# Side-chain swaps in a nanobody against a viral GIY-YIG domain-containing protein

Target, the GIY-YIG domain-containing protein of Cafeteria roenbergensis virus: MNNYNLYLLTHTIHNRTYLGITNNLQRRIRQHNCEIKGGARYTSSFLLGGNWEYHFIKGKLTKSQALSYERTIKNMRRKGKGKTPVERRMYLIYKVCINLND

Starting nanobody, numbered sequentially along the chain: QVQLQESGGGLVQAGGSLRLSCAASGRTSSISIVGWFRQAPGTEREFVAAIFRSGGTKYYADSVKGRFTISIDKAKNTVYLQMNSLKPEDTAVYYCAALASSGGRDAYSYWGQGTQVTVSS

This is the structural model for those sequences.
Amino acid sequence: MNNYNLYLLTHTIHNRTYLGITNNLQRRIRQHNCEIKGGARYTSSFLLGGNWEYHFIKGKLTKSQALSYERTIKNMRRKGKGKTPVERRMYLIYKVCINLND
Amino acid sequence: QVQLQESGGGLVQAGGSLRLSCAASGRTSSISIVGWFRQAPGTEREFVAAIFRSGGTKYYADSVKGRFTISIDKAKNTVYLQMNSLKPEDTAVYYCAALASSGGRDAYSYWGQGTQVTVSS
């Protein structure tokens, strides 16, 4: 089944990012913004105004593909390059998503 | 849809220079990051350089840093790779690659067909 997504969140007021996977983008963003339970510890700690939003989505993945991309990018975290957290994550996403191709 | 066309490859002596071009056409405003990879026979494709379209932040592999410069001309939708102080080890097919999302949620990868660079000693 190809219903998984790899995604990057940005926060509207904090200079922060979050990388994750999900088979339900609408439910997952509500969880991250604490509109319903089940969010991540990290994103839940940024509730003092603003919201998390999707910045990047790579869809139509199997669960195995999404987990593999997520693991690879997270393992490269210290190798990110760029002026902002978004640029550093997108650099890693570029290197991985271009080379690993679904 | 995005199409990428490389040009500027060729034969050059060690120590020489070449400039590669990657002309993008189609929905080019959807490109977020574009760059160059290279592949020599018997090796895996390796990252060379990339540039963010909007902010212009540049990235280089350690093996080319200080010798290669990536740049973008947004008006021409063209990305350039200026390659100076070329070495035989730079011999490879060079590919332009872009990551773009077309007004929707899904991102897509686009590749050019490649241009050969040969550096003779």

All structures and binding changes described here were predicted by computation, and none was measured experimentally.

## S101I

The CDR3 swap S101I increased predicted affinity. Serine had made no consistent contact, whereas isoleucine grazed target H55, F56 and M90. Binder R105 also gained a main-chain hydrogen bond with target I57, while binder Y60 lost its bond to target K81. A larger nonpolar side chain may have helped settle the loop against the target's strand. This variant became the incumbent, the best design so far.

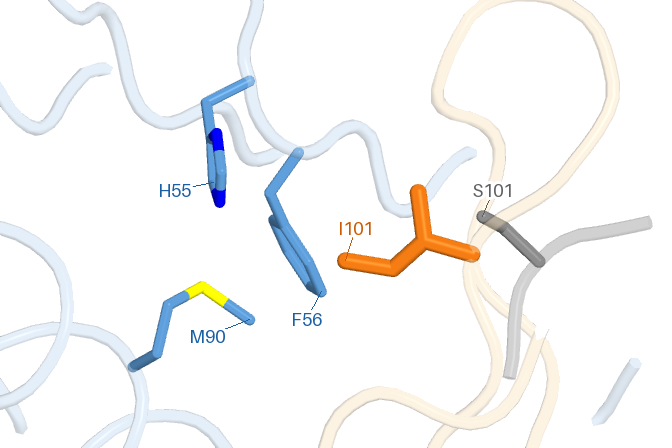
S101I beside target H55, F56 and M90, with the old side chain in gray, the new one in orange and target residues in blue. In every panel, a dashed line is a polar contact in that particular model; the discussion ignores those that don't recur across predictions.

## F52L

Predicted binding was weaker with F52L in CDR2. Phenylalanine had rested against E87 and M90 on a target helix, and leucine reached only E87. Leucine may have fitted this surface less well, although the missing M90 contact need not have been the cause. F52 was kept.

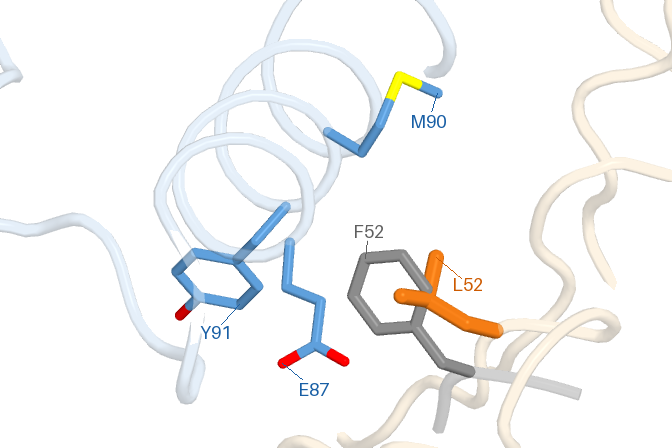
F52L with target E87, M90 and Y91.

## A107V

A107V, in CDR3, underperformed badly in silico. Valine preserved alanine's contact with target F56 and its main-chain hydrogen bond with target I57, and added packing against I57. However, binder L99 shifted from target F56 to I98. The branched side chain probably disturbed the neighboring packing, and the swap was dropped.

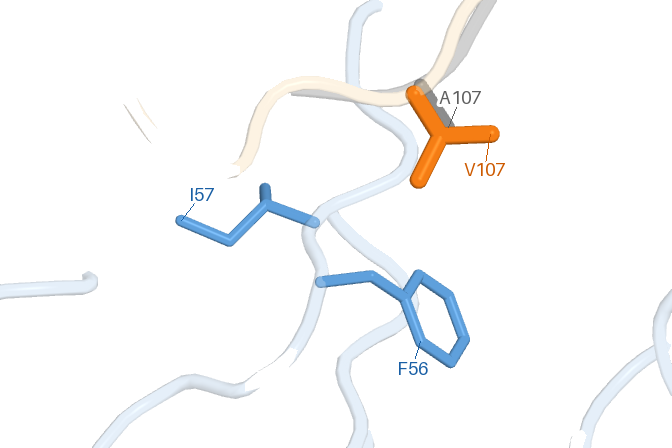
A107V with target F56 and I57.

## F52D

With F52D, predicted affinity fell sharply. The CDR2 ring's packing on target E87 and M90 gave way to a carboxylate close to the negatively charged E87, and binder Y59 lost its hydrogen bond to the backbone of target K81. Charge repulsion and lost nonpolar surface probably both contributed. The incumbent stood.

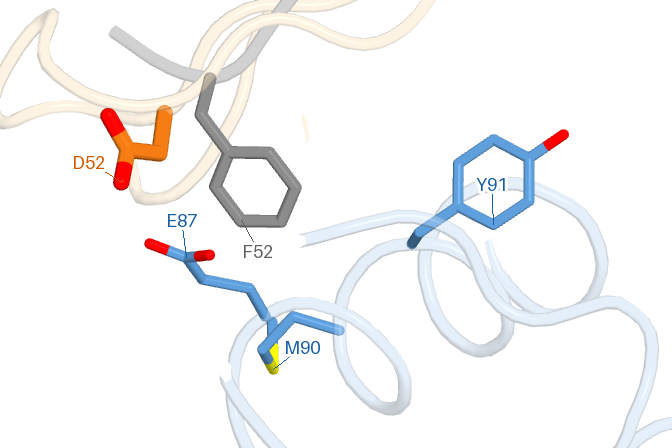
F52D with target E87, M90 and Y91.

## A97Y

The CDR3 swap A97Y was expected to hurt binding severely and was discarded. Alanine had packed against target I98 while its backbone hydrogen-bonded to target Y94. The tyrosine variant could not be placed reliably on the target, so its contacts were unknown. A bulky ring plausibly had no room at this site.

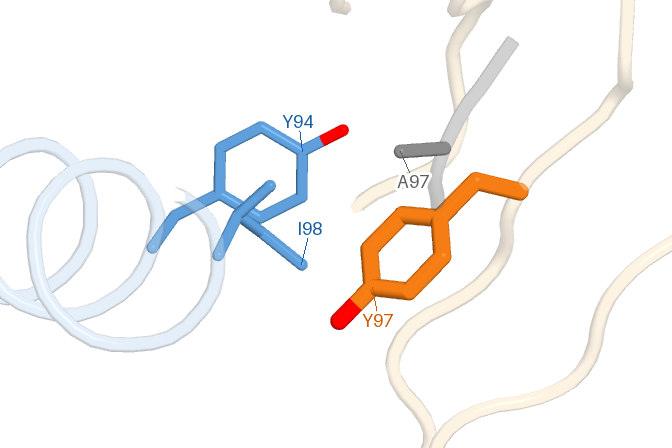
A97Y with target Y94 and I98.

## S32Y

S32Y, in CDR1, outperformed the incumbent in silico. Serine had formed no lasting contact, but tyrosine packed against target H55 and M90 and hydrogen-bonded to H55. Binder R105 gained a bond to the H55 backbone as well. Tyrosine appeared long enough to bridge the target's strand and helix, and it was carried forward alongside I101.

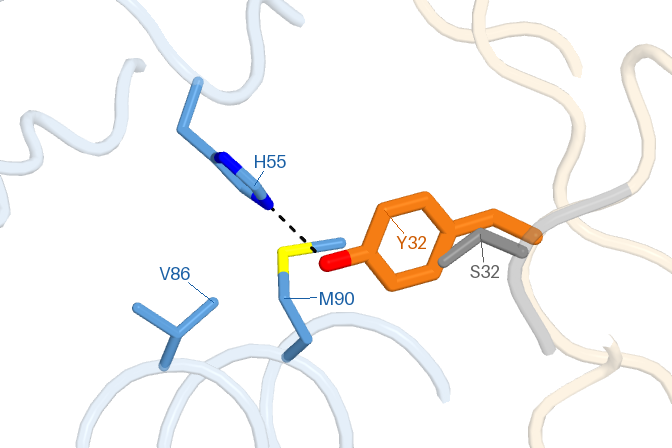
S32Y with target H55, V86 and M90.

## K58A + Y59D + Y108N

Together, K58A + Y59D + Y108N strengthened predicted binding. In CDR2, D59 retained tyrosine's packing on target K81 and Y91, gave up the G82 contact and the bond to the K81 backbone, and formed a salt bridge with target K95. Binder position 58 went from no stable contact to brushing target Y91, while CDR3 position 108 had no stable contact with either residue.

Target Y91 also changed partners, losing binder F47 and gaining I33, A50 and a hydrogen bond with the F52 backbone. Binder T57 lost its bond to target E87. An acid near two target lysines made chemical sense, but no single swap could be credited. All three entered the incumbent.

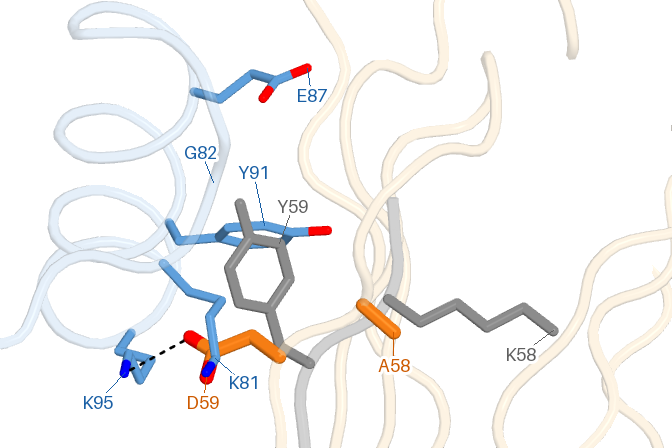
Y59D and K58A with target K81, G82, E87, Y91 and K95.

## A50I + F52L + A58T

Predicted binding became much weaker with the CDR2 combination A50I + F52L + A58T. I50 contacted target Y91 and Y94 as alanine had, and T58 grazed target K81 instead of Y91. L52 kept only target E87, losing M90 and both the packing and the hydrogen bond with Y91.

Binder Y32 also parted from target H55, and binder I33 from Y91. New polar contacts from binder D59 to target K81 and Y91 evidently did not compensate. F52L had been unfavorable alone, but its share here was uncertain. None of these swaps was retained.

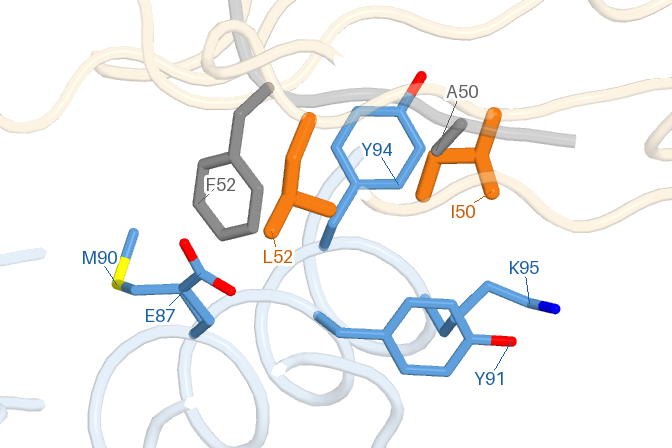
F52L and A50I with target E87, M90, Y91, Y94 and K95.

## F52M

F52M left predicted affinity essentially unchanged. Methionine lost the contact with target M90 but preserved packing on E87 and Y91 and the backbone hydrogen bond to Y91. In this background, neither an aromatic ring nor its M90 contact seemed essential. The incumbent kept phenylalanine.

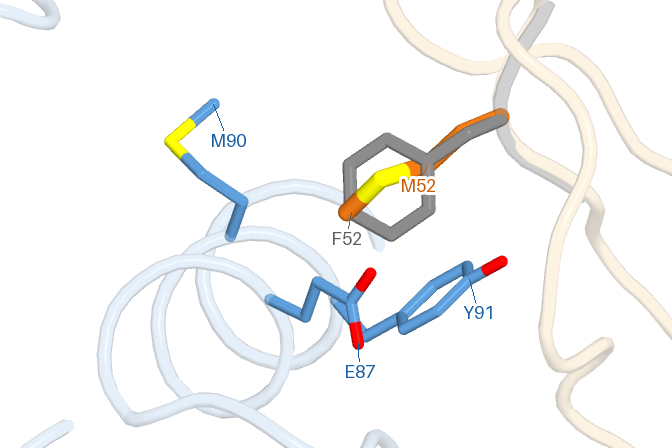
F52M with target E87, M90 and Y91.

## V34I + D59Y + D106P

V34I + D59Y + D106P lowered predicted affinity. CDR1 position 34 only skimmed target Y94 with either side chain, and in CDR3, P106 packed on target I57, which aspartate had merely brushed. Restoring tyrosine at CDR2 position 59 recovered the contact with target G82 but removed the salt bridge to K95.

Target Y91 returned to binder F47 and lost I33 and A50, partly undoing the earlier rearrangement. This was consistent with a benefit from D59, although the accompanying swaps prevented a firm conclusion. The variant was set aside.

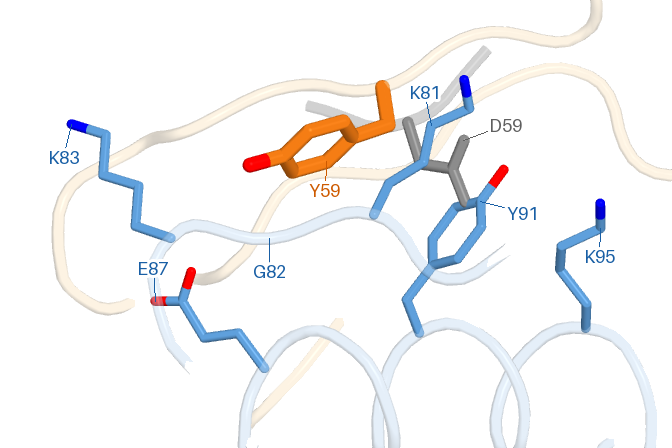
D59Y with target K81, G82, K83, E87, Y91 and K95.

## A107V

Applied to the current incumbent, A107V weakened predicted binding greatly. Valine maintained the contact with target F56 and the main-chain bond with target I57, yet binder L99 again lost F56. The same loss in two backgrounds suggested that alanine's small size let both binder residues share that ring. A107 stayed.

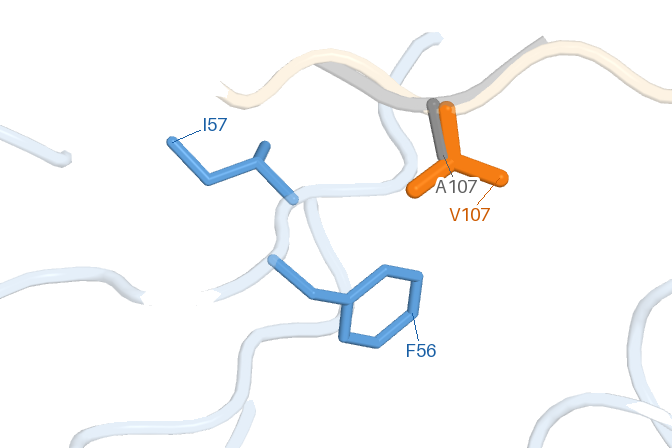
A107V with target F56 and I57.

## A50S

The CDR2 swap A50S performed on a par with the incumbent in silico. Serine lay against target Y91 and Y94 just as alanine had, and binder framework residue W111 picked up a contact with target N99. The site apparently tolerated a small polar group without benefiting from it, so alanine remained.

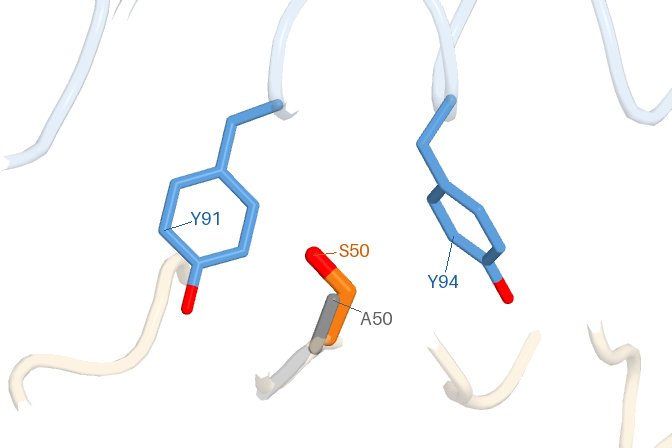
A50S with target Y91 and Y94.

## F52W + T57D + D106Y

A large drop in predicted affinity followed F52W + T57D + D106Y. In CDR2, W52 still packed on target E87 and Y91 and reached K81 and G82, but lost M90 and the backbone bond to Y91. D57 lost threonine's backbone bond to Y91 and only grazed K81. In CDR3, Y106 went beyond aspartate's light touch, packing along target H55, F56 and I57 and hydrogen-bonding to the I57 backbone.

Meanwhile, binder Y32 stopped packing on target H55, and binder A50 on target Y91. The new contacts may have come at the expense of the fit around Y91, though the responsible swap could not be identified. The combination was rejected.

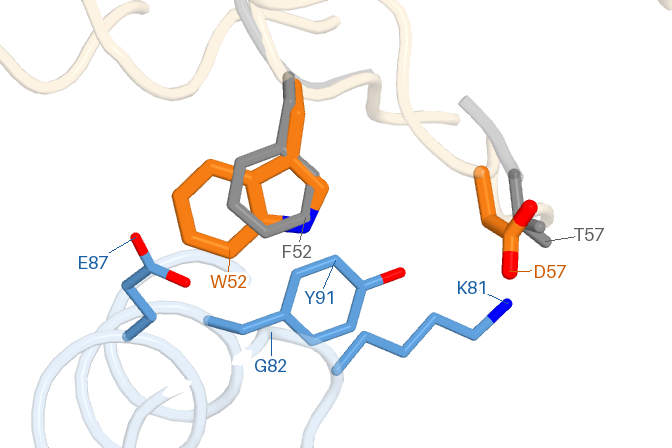
F52W and T57D with target K81, G82, E87 and Y91, with the old binder superimposed on the new pose.

## F52I

Predicted binding held steady with F52I. Like methionine, isoleucine gave up target M90 while keeping E87, Y91 and the backbone bond to Y91. Leucine had been tested alone only before position 52 engaged Y91, so its poorer showing could have reflected either shape or background. The incumbent was unchanged.

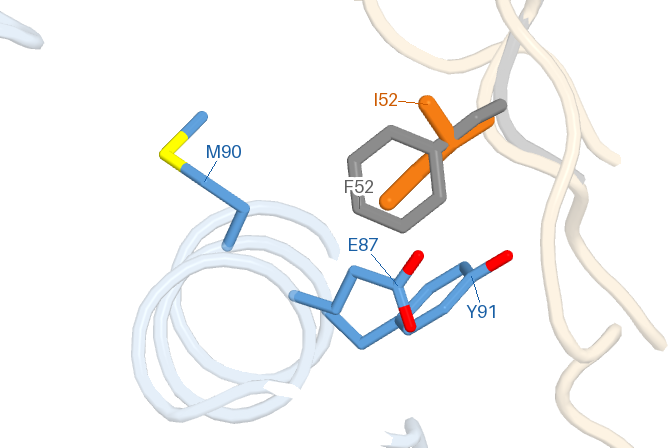
F52I with target E87, M90 and Y91.

## Y32F

Y32F, in CDR1, was expected to hurt binding. Phenylalanine still packed on target M90 but lost both the hydrogen bond and the packing with target H55. Binder R105 lost its hold on H55 too. Because only a hydroxyl had been removed, that group probably helped organize this edge of the interface. Y32 was retained.

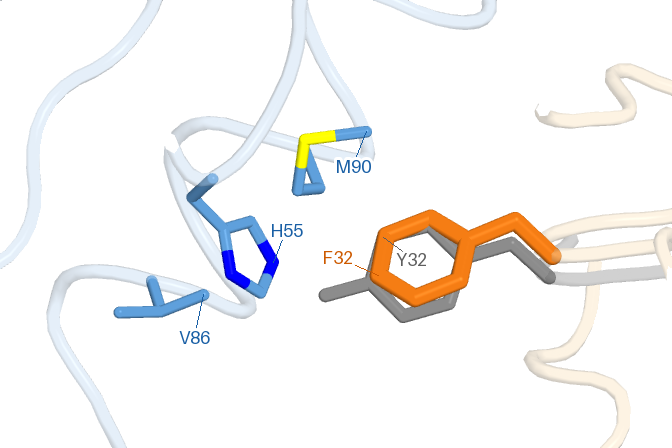
Y32F with target H55, V86 and M90.

## F52Y

F52Y made no appreciable difference to predicted affinity. Tyrosine reproduced phenylalanine's contacts with target E87, M90 and Y91 and added a hydrogen bond to the E87 backbone. That bond may only have repaid the cost of removing water from the hydroxyl. Phenylalanine stayed in place.

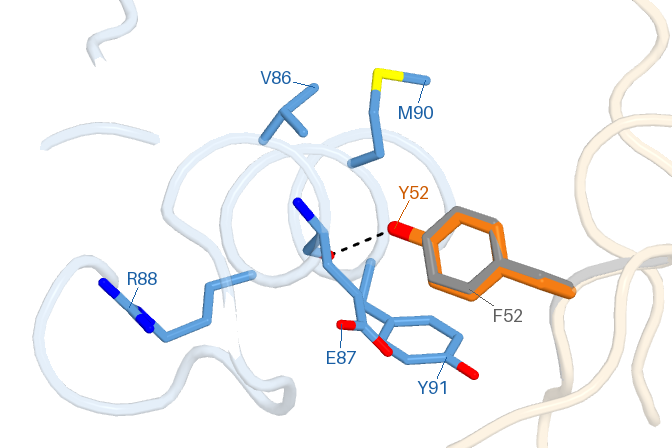
F52Y with target V86, E87, R88, M90 and Y91.

## The final design

The best design carried S32Y + K58A + Y59D + S101I + Y108N. Its predicted binding was much stronger than that of the starting nanobody, and its interface was modelled with confidence.

Final sequence: QVQLQESGGGLVQAGGSLRLSCAASGRTSSIYIVGWFRQAPGTEREFVAAIFRSGGTADYADSVKGRFTISIDKAKNTVYLQMNSLKPEDTAVYYCAALAISGGRDANSYWGQGTQVTVSS

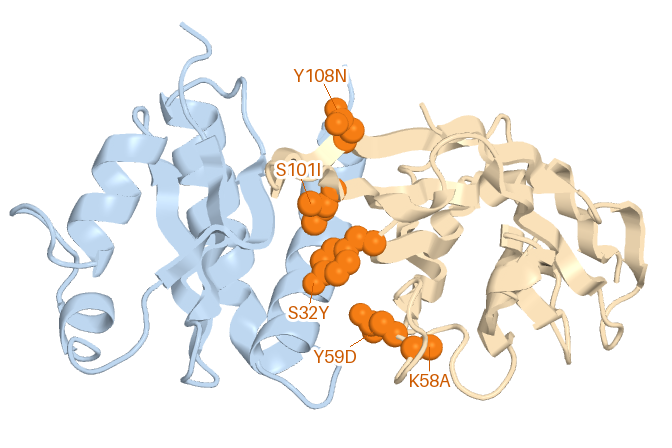
The final complex, with the target in pale blue, the binder in pale orange and side chains differing from the start as orange spheres.

## What the predictions favored

The interface centered on the target's helical face at M90, Y91, Y94 and I98. Binder I33, F37, F47, A50, L99 and W111 covered it with nonpolar side chains, and the backbones of binder G35 and A97 hydrogen-bonded to Y94. Along the target's Y54–I57 strand, binder R105 and A107 supplied main-chain hydrogen bonds.

The predictions favored a nonpolar residue at binder position 101, near target F56, and tyrosine at 32, with its hydroxyl reaching target H55. Aspartate at 59, facing target K95, was also favored, though only tested alongside other swaps. Binder position 52 accepted phenylalanine, tyrosine, methionine or isoleucine, each engaging target E87 and Y91, and position 50 accepted alanine or serine.

The predictions argued against leucine at binder position 52, an acid there beside target E87, and added bulk in place of binder A97 or A107, where alanine's small size appeared to suit the close fit against the target.